Editing a minibinder against a MIP18 family-like protein

A glutamate sits in a loop of the target, an acidic side chain at a site rich in aromatic rings. The target is a MIP18 family-like domain-containing protein from Sulfolobales, and the binder is a helical minibinder of 87 residues. Every structure and binding effect here is computed, and none is measured.

Target sequence: MNKEEWKKSIIEGLKEVYDPEIPISIVDLGLIYDLKISDDGEVYIRVGATTPACPVTEDIAYTVEQVIKERVPAKKINVDLDLETQWTPLMMTKEGREEFKRKYGYDIVQQWAETYGIELNENKS

Starting binder: GLSDAEVRARVEELARRYAAAGGKISPRAALLLMGPELVDLSDDDIERVARAFYRAVGLDPDDLDPASIESFLAMYRRLRELRRRAQ

Co-folded model of the target and the binder:
């Protein structure tokens, strides 16, 4: 079993899972906080939510589990919902940032960085 | 607190963003995405804006539950803390 190939396949599948509150994939929103694959084929994934009080948050966990089952022959899958980490738009990938600008007409990442005094790391992009 | 005109201005911006999403964004997400415009408001004023936004887009303000408001307040506290650390 090749763990890096499993990770790539899982992430590719999760790009089709959209946040019900913000219609951008959970990958591009930056909601995949951890993804670990054991030597014996157990998959652990920690995922967040844009709004922790969202009534459909458990549906996201179920969808993530089903995507992993479709992509890799996992022995066991543990989906951990992380409702303690506060999501912000600053967590989006470059692709998510661009999609947000296209859909809503402004750069929310830049707006939030300026408003909260957080410097964007342009040298690593 | 905010004047009625100030509440109305924020509600108009929220409604515009919500309409631009073509019904694909939830009312809760619209409030989250207005974070920069709401960050320095009191808890009471955030609720005034949120409830008035629900009315303006034809939703029942009572559908905005206390847990959703508390989640936004916790987010604003976290972001203000991050701002303090960066200064």

Each candidate edits the working design, the best binder so far, and is compared with it. Edited residues always belong to the binder, and the partners they touch belong to the target.

1. Ala20 in helix 1 grazes target Lys103, and Glu37 in helix 2 hydrogen-bonds to target Gln111. Do Ala20 to Ser and Glu37 to Lys leave predicted affinity intact? Result: No, predicted affinity drops. The binder cannot be placed reliably on the target, so its new contacts are unknown, and neither edit can be singled out.

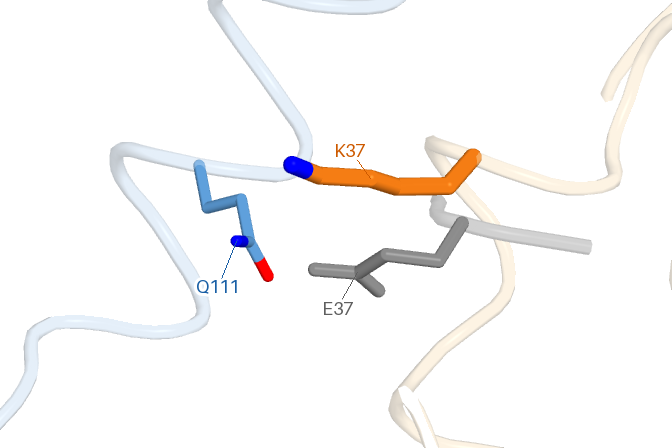
Glu37 to Lys beside target Gln111, with the old side chain gray, the new one orange and the target blue. Dashes in these pictures mark polar contacts in a single prediction; the text goes by what most predictions agree on, which may be fewer bonds.

2. Loop residue Ser26 hydrogen-bonds to target Glu21, including backbone to backbone, while Arg83 in helix 4 rests on target Tyr116. Could Ser26 to Tyr and Arg83 to His cost the binder some grip? Result: Yes, the modelled grip loosens. No dependable arrangement emerges. A ring may be too bulky for the serine's place, though His83 could also contribute.

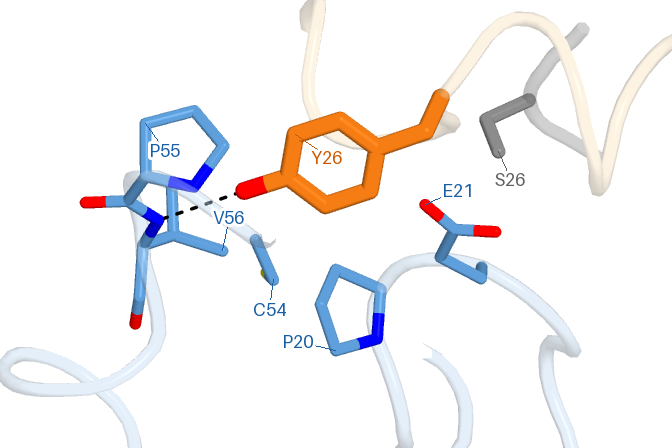
Ser26 to Tyr, with target Pro20, Glu21, Cys54 and Pro55.

3. Arg28 in helix 2 forms a salt bridge with target Glu21, and Glu37 bonds to target Gln111. Is Arg28 to Val with Glu37 to Thr an improvement? Result: No, it is a predicted step backward. The complex is uncertain, but valine cannot form a salt bridge, and both new residues are beta-branched, which may unsettle the helix.

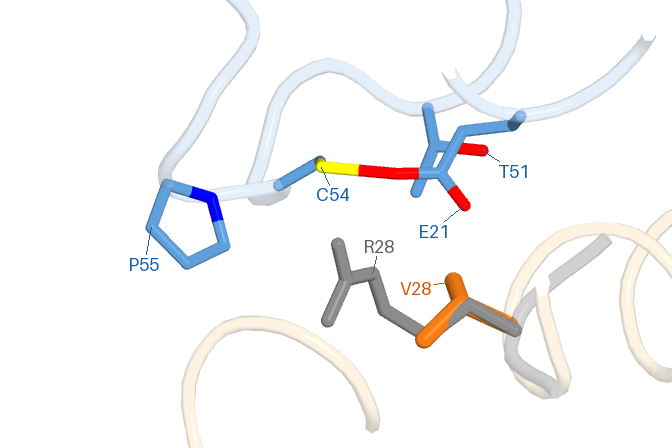
Arg28 to Val, with target Glu21, Thr51, Cys54 and Pro55.

4. Ala29 in helix 2 lies against target Glu21 and Ile22. True or false: Ala29 to His would favor binding? Result: False; it is expected to disfavor binding. The binder finds no convincing position, perhaps because a ring cannot fit where a methyl group sits.

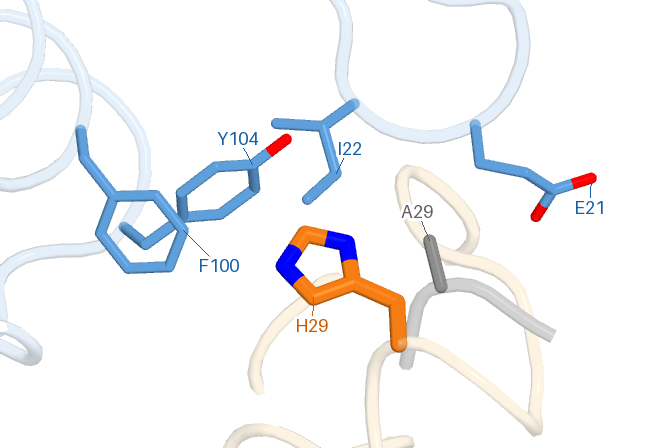
Ala29 to His, with target Glu21, Ile22, Phe100 and Tyr104.

5. Ala29 still meets target Glu21 and Ile22, and Ser68 in helix 4 brushes target Ala53. Does Ala29 to Gly with Ser68 to Asn lose or gain affinity? Result: It loses predicted affinity. The new contacts are unresolved. Glycine removes a packing surface and tends to loosen helices, a plausible cause, although Asn68 may share the blame.

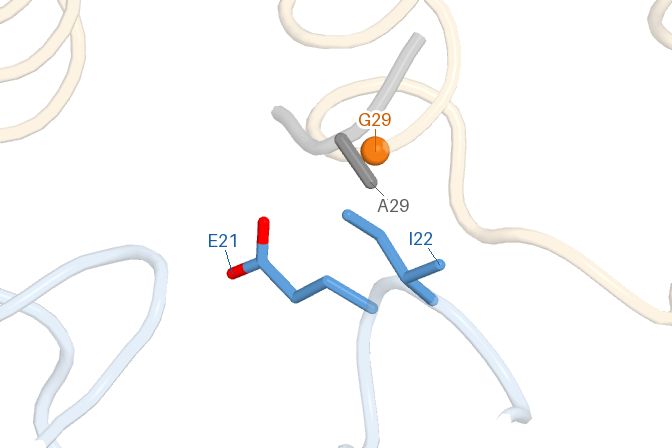
Ala29 to Gly, with target Glu21 and Ile22.

6. Leu33 in helix 2 nestles among target Ile22, Phe100 and Ile108. Does Leu33 to Met leave affinity intact? Result: No, computed affinity drops. No trustworthy complex emerges. This hydrophobic patch may prefer leucine's branched shape to a longer, more flexible chain.

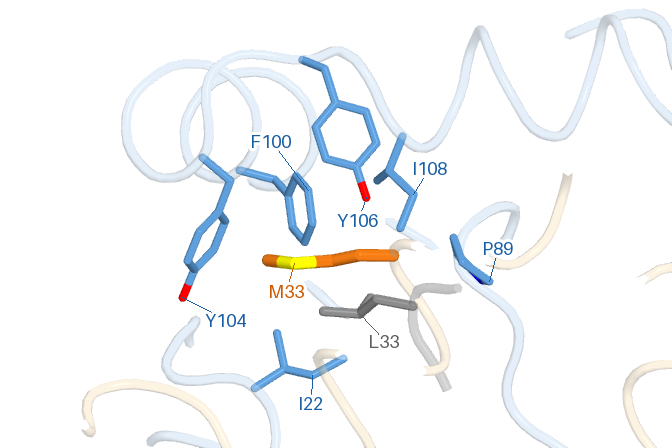
Leu33 to Met, with target Ile22, Phe100, Tyr104 and Ile108.

7. Ala74 in helix 4 has no lasting contact with the target. Could Ala74 to Glu cost some grip? Result: No, the predicted grip tightens, and the edit is kept. Glu74 has no regular partner either, so the effect appears indirect. Binder Arg17 gains a hydrogen bond to target Gln111, and Leu33 gains packing against target Trp87 and a backbone hydrogen bond to Trp112. Binder Glu37 loses target Gln111, while binder Gly35 and Leu79 lose Tyr116.

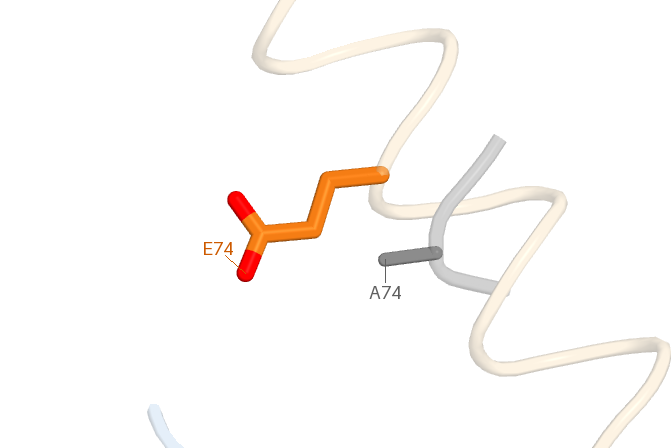
Ala74 to Glu, with no target residue near enough to draw.

8. Leu32 in helix 2 leans on target Trp87, and Met75 in helix 4 skims target Pro52 and Gln86. Is Leu32 to Phe with Met75 to Gln an improvement? Result: No, it is predicted to be roughly equal, and the working design stays. Phe32 reaches target Gln86, Trp87 and Trp112. Gln75 hydrogen-bonds to the backbone of target Thr50 and lies against Pro52 and Gln86. These added contacts do not explain the flat outcome.

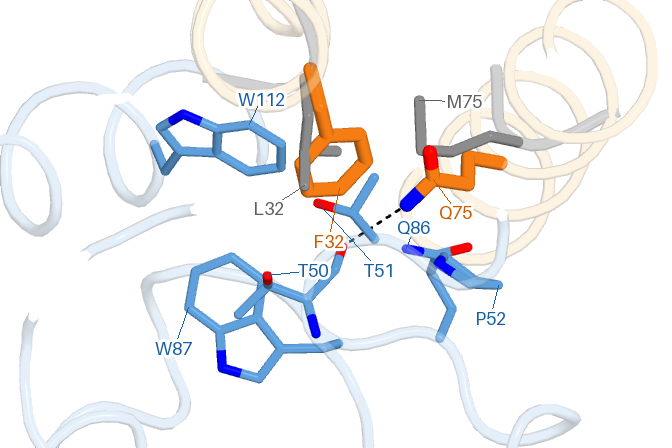
Leu32 to Phe and Met75 to Gln, with target Thr50, Pro52, Gln86, Trp87 and Trp112.

9. Met75 only brushes target Pro52 and Gln86, and neighboring Tyr76 has no consistent partner. True or false: Met75 to Gln with Tyr76 to Phe would favor binding? Result: True, as predicted, and both edits are kept. Gln75 again bonds to the target's Thr50 backbone and meets Pro52 and Gln86, while Phe76 makes no lasting contact. The amide plausibly suits that backbone, but neither edit is tested alone.

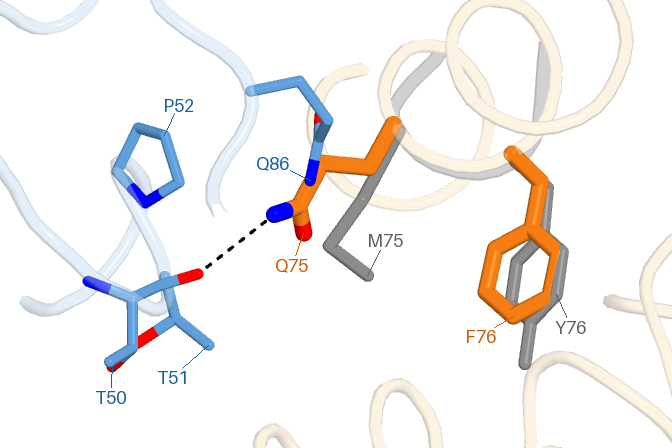
Met75 to Gln and Tyr76 to Phe, with target Thr50, Pro52 and Gln86.

10. Arg17 in helix 1 lies along target Tyr106 and bonds to Gln111, while Arg28 pairs with target Glu21. Does Arg17 to Tyr with Arg28 to Tyr lose or gain affinity? Result: It loses a great deal of predicted affinity. Tyr17 keeps only target Tyr106, Tyr28 rests on target Thr51, and binder Ile25, Ser26 and Ala29 lose some packing. The missing salt bridge and hydrogen bond are likely causes.

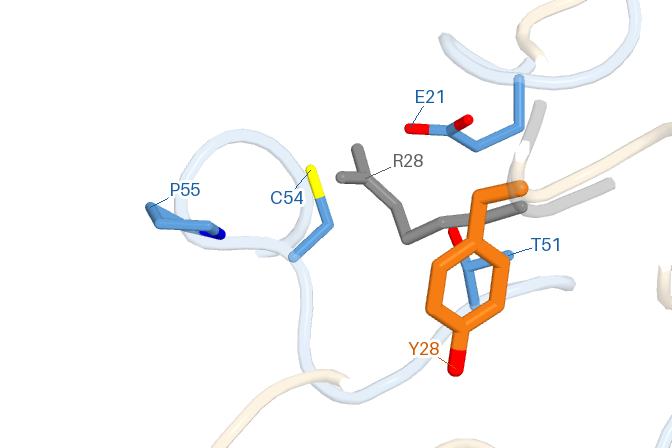
Arg28 to Tyr, with target Glu21, Thr51, Cys54 and Pro55.

11. Arg28 bridges to target Glu21, and Leu32 touches target Trp87. Do Arg28 to Asn and Leu32 to Ala leave affinity intact? Result: No, predicted affinity drops sharply. The binder has no reliable placement, probably because helix 2 gives up a charge pair and hydrophobic bulk together.

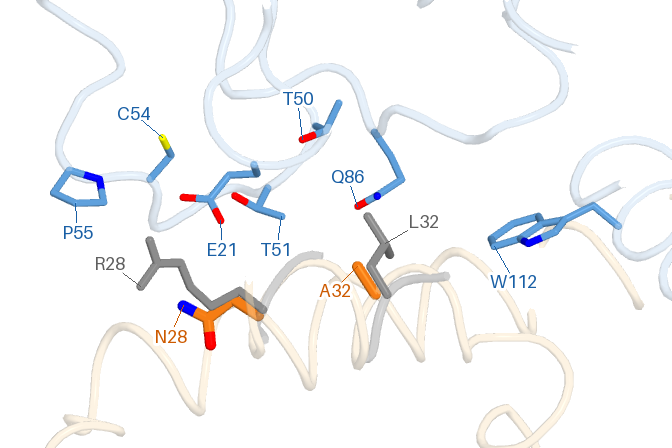
Leu32 to Ala and Arg28 to Asn, with target Glu21, Thr51, Gln86 and Trp112.

12. Loop residue Ile25 sits against target Phe100 and Tyr104, and Arg83 against target Tyr116. Could Ile25 to Val and Arg83 to Met cost some grip? Result: Yes, the computed grip loosens greatly. Val25 keeps target Tyr104 but misses Phe100, while Met83 touches target Trp112 and Tyr116. New packing elsewhere against target Tyr116 and Ile118 does not compensate. Valine's shorter reach or the lost charge may be responsible.

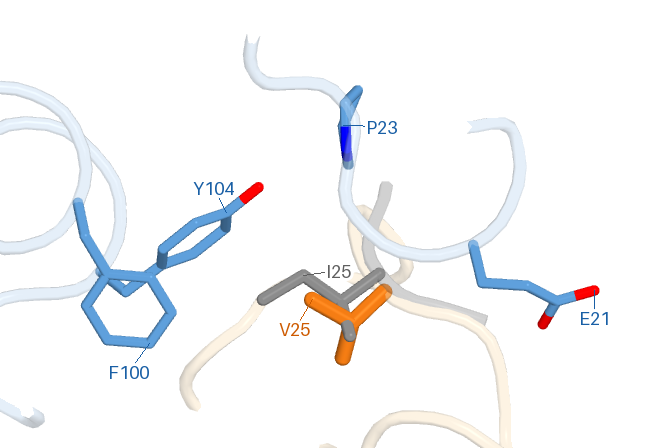
Ile25 to Val, with target Glu21, Pro23, Phe100 and Tyr104.

13. Leu82 in helix 4 lightly touches target Thr88 and Tyr116. Is Leu82 to Tyr an improvement? Result: No, it is a large predicted step backward. Tyr82 lies against target Leu90, Tyr116 and Ile118, so the loss comes despite fuller contact, and its cause is unclear.

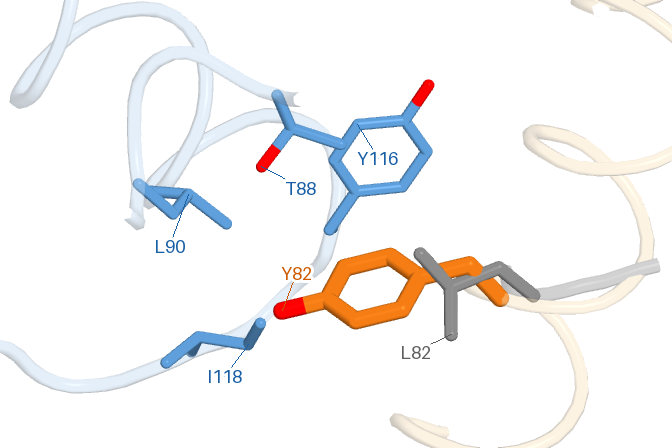
Leu82 to Tyr, with target Thr88, Leu90, Tyr116 and Ile118.

14. Arg28 holds its salt bridge to target Glu21. True or false: Arg28 to Ser would favor binding? Result: False; it is predicted to disfavor binding. Ser28 hydrogen-bonds to target Glu21, and binder Arg17 loses its packing against target Tyr106. This lone edit suggests that a neutral hydrogen bond cannot replace the charge pair.

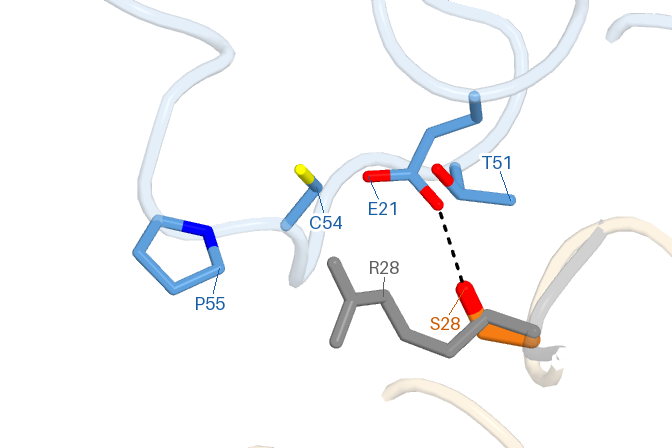
Arg28 to Ser, with target Glu21, Thr51, Cys54 and Pro55.

15. Ser71 in helix 4 just reaches target Ala53. Does Ser71 to Val lose or gain affinity? Result: It loses modelled affinity. Val71 sits more fully against target Ala53, which leaves the loss unexplained. A small polar side chain may suit this spot better.

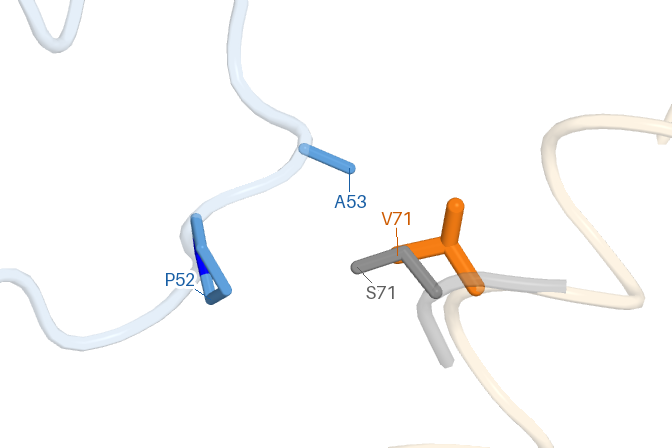
Ser71 to Val, with target Pro52 and Ala53.

16. Ala21 in helix 1 rests on target Tyr104, and Leu32 on target Trp87. Do Ala21 to Ser and Leu32 to Phe leave affinity unchanged? Result: No, predicted affinity actually increases, and both edits are kept. Ser21 retains target Tyr104, while Phe32 spans target Gln86, Trp87 and Trp112, and binder Leu79 loses Gln86. A ring plausibly suits the tryptophans, but Phe32 brings no net gain in candidate 8, so credit stays with the pair.

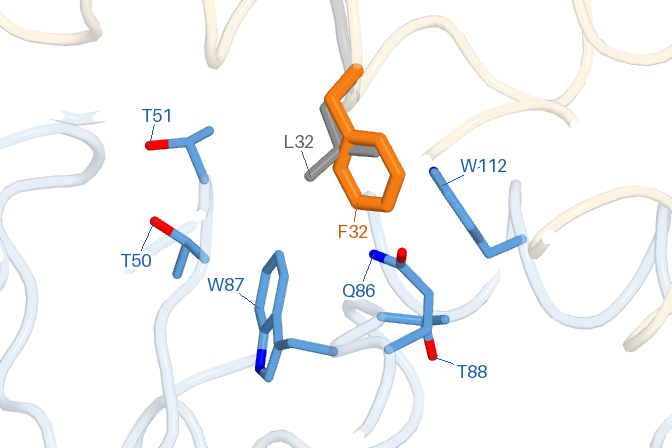
Leu32 to Phe, with target Gln86, Trp87 and Trp112.

17. Ile25 touches target Phe100 and Tyr104, while Gln75 bonds to the target's Thr50 backbone and meets Pro52 and Gln86. Could Ile25 to Pro and Gln75 to Phe cost some grip? Result: Yes, the predicted grip loosens greatly. Pro25 trades target Phe100 for Ile22, and Phe75 meets target Gln86 and Trp112 without the hydrogen bond. Binder Phe32 loses those same partners, and Ser26 loses a hydrogen bond to target Glu21. The new ring may displace Phe32, and proline may distort the loop.

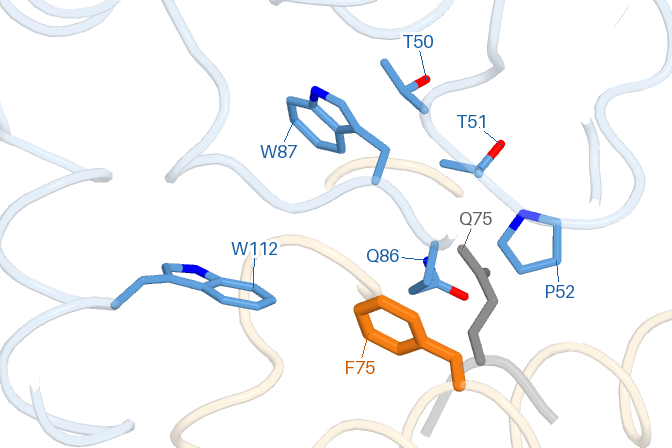
Gln75 to Phe, with target Thr50, Pro52, Gln86 and Trp112.

18. Phe32 covers target Gln86, Trp87 and Trp112, and Arg83 leans on target Tyr116. Is Phe32 to Val with Arg83 to Leu an improvement? Result: No, it is a computed step backward. Val32 reaches only target Trp87, while Leu83 keeps target Tyr116. Lost aromatic packing is a likely reason, though removing the arginine may also matter.

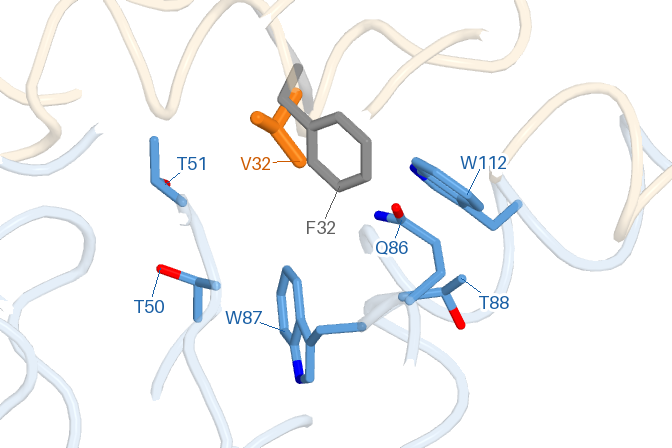
Phe32 to Val, with target Gln86, Trp87 and Trp112.

19. Arg17 engages target Tyr106 and Gln111. Arg78 in helix 4 forms a salt bridge with target Glu84, bonds to the Leu83 backbone and touches Gln86. True or false: Arg17 to Ile with Arg78 to Gln would favor binding? Result: False; it is predicted to disfavor binding strongly. Ile17 merely grazes target Tyr106, and Gln78 keeps only target Gln86. The lost polar links probably account for this, in unknown shares.

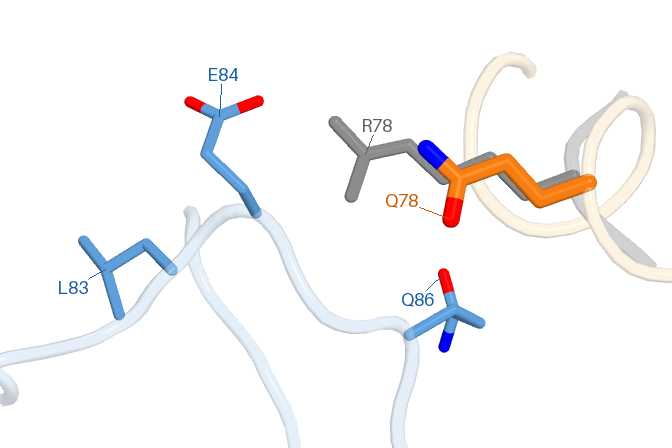
Arg78 to Gln, with target Leu83, Glu84 and Gln86.

The best design overall is candidate 16, which carries Ala21 to Ser, Leu32 to Phe, Ala74 to Glu, Met75 to Gln and Tyr76 to Phe. It is predicted to bind far better than the starting design, with a confidently modelled interface.

Final binder: GLSDAEVRARVEELARRYAASGGKISPRAALFLMGPELVDLSDDDIERVARAFYRAVGLDPDDLDPASIESFLEQFRRLRELRRRAQ

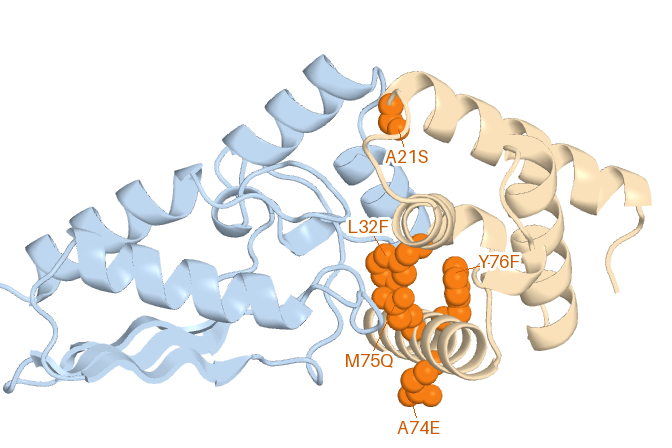
The whole final complex, with the target pale blue, the binder pale orange and the side chains that differ from the start as orange spheres.

Around target Glu21, the predictions favor a binder with arginine at 28 for the salt bridge, serine at 26 for hydrogen bonds and a small alanine at 29. Against the target's aromatic residues, they favor isoleucine at 25, leucine at 33 and phenylalanine at 32, the last in company with serine at 21. Long polar side chains complete the interface: binder Arg17 reaches target Gln111, Gln75 the target's Thr50 backbone, and Arg78 target Glu84, while Arg83 rests on target Tyr116. Binder Glu74 helps without steady contact, and Phe76 arrives alongside Gln75. Preferences drawn from paired edits remain tentative.

The predictions argue against removing the interface arginines, shrinking binder positions 25 or 32, or introducing histidine at 29, methionine at 33, valine at 71 or tyrosine at 82. They appear to favor matched charge and shape over added contact alone.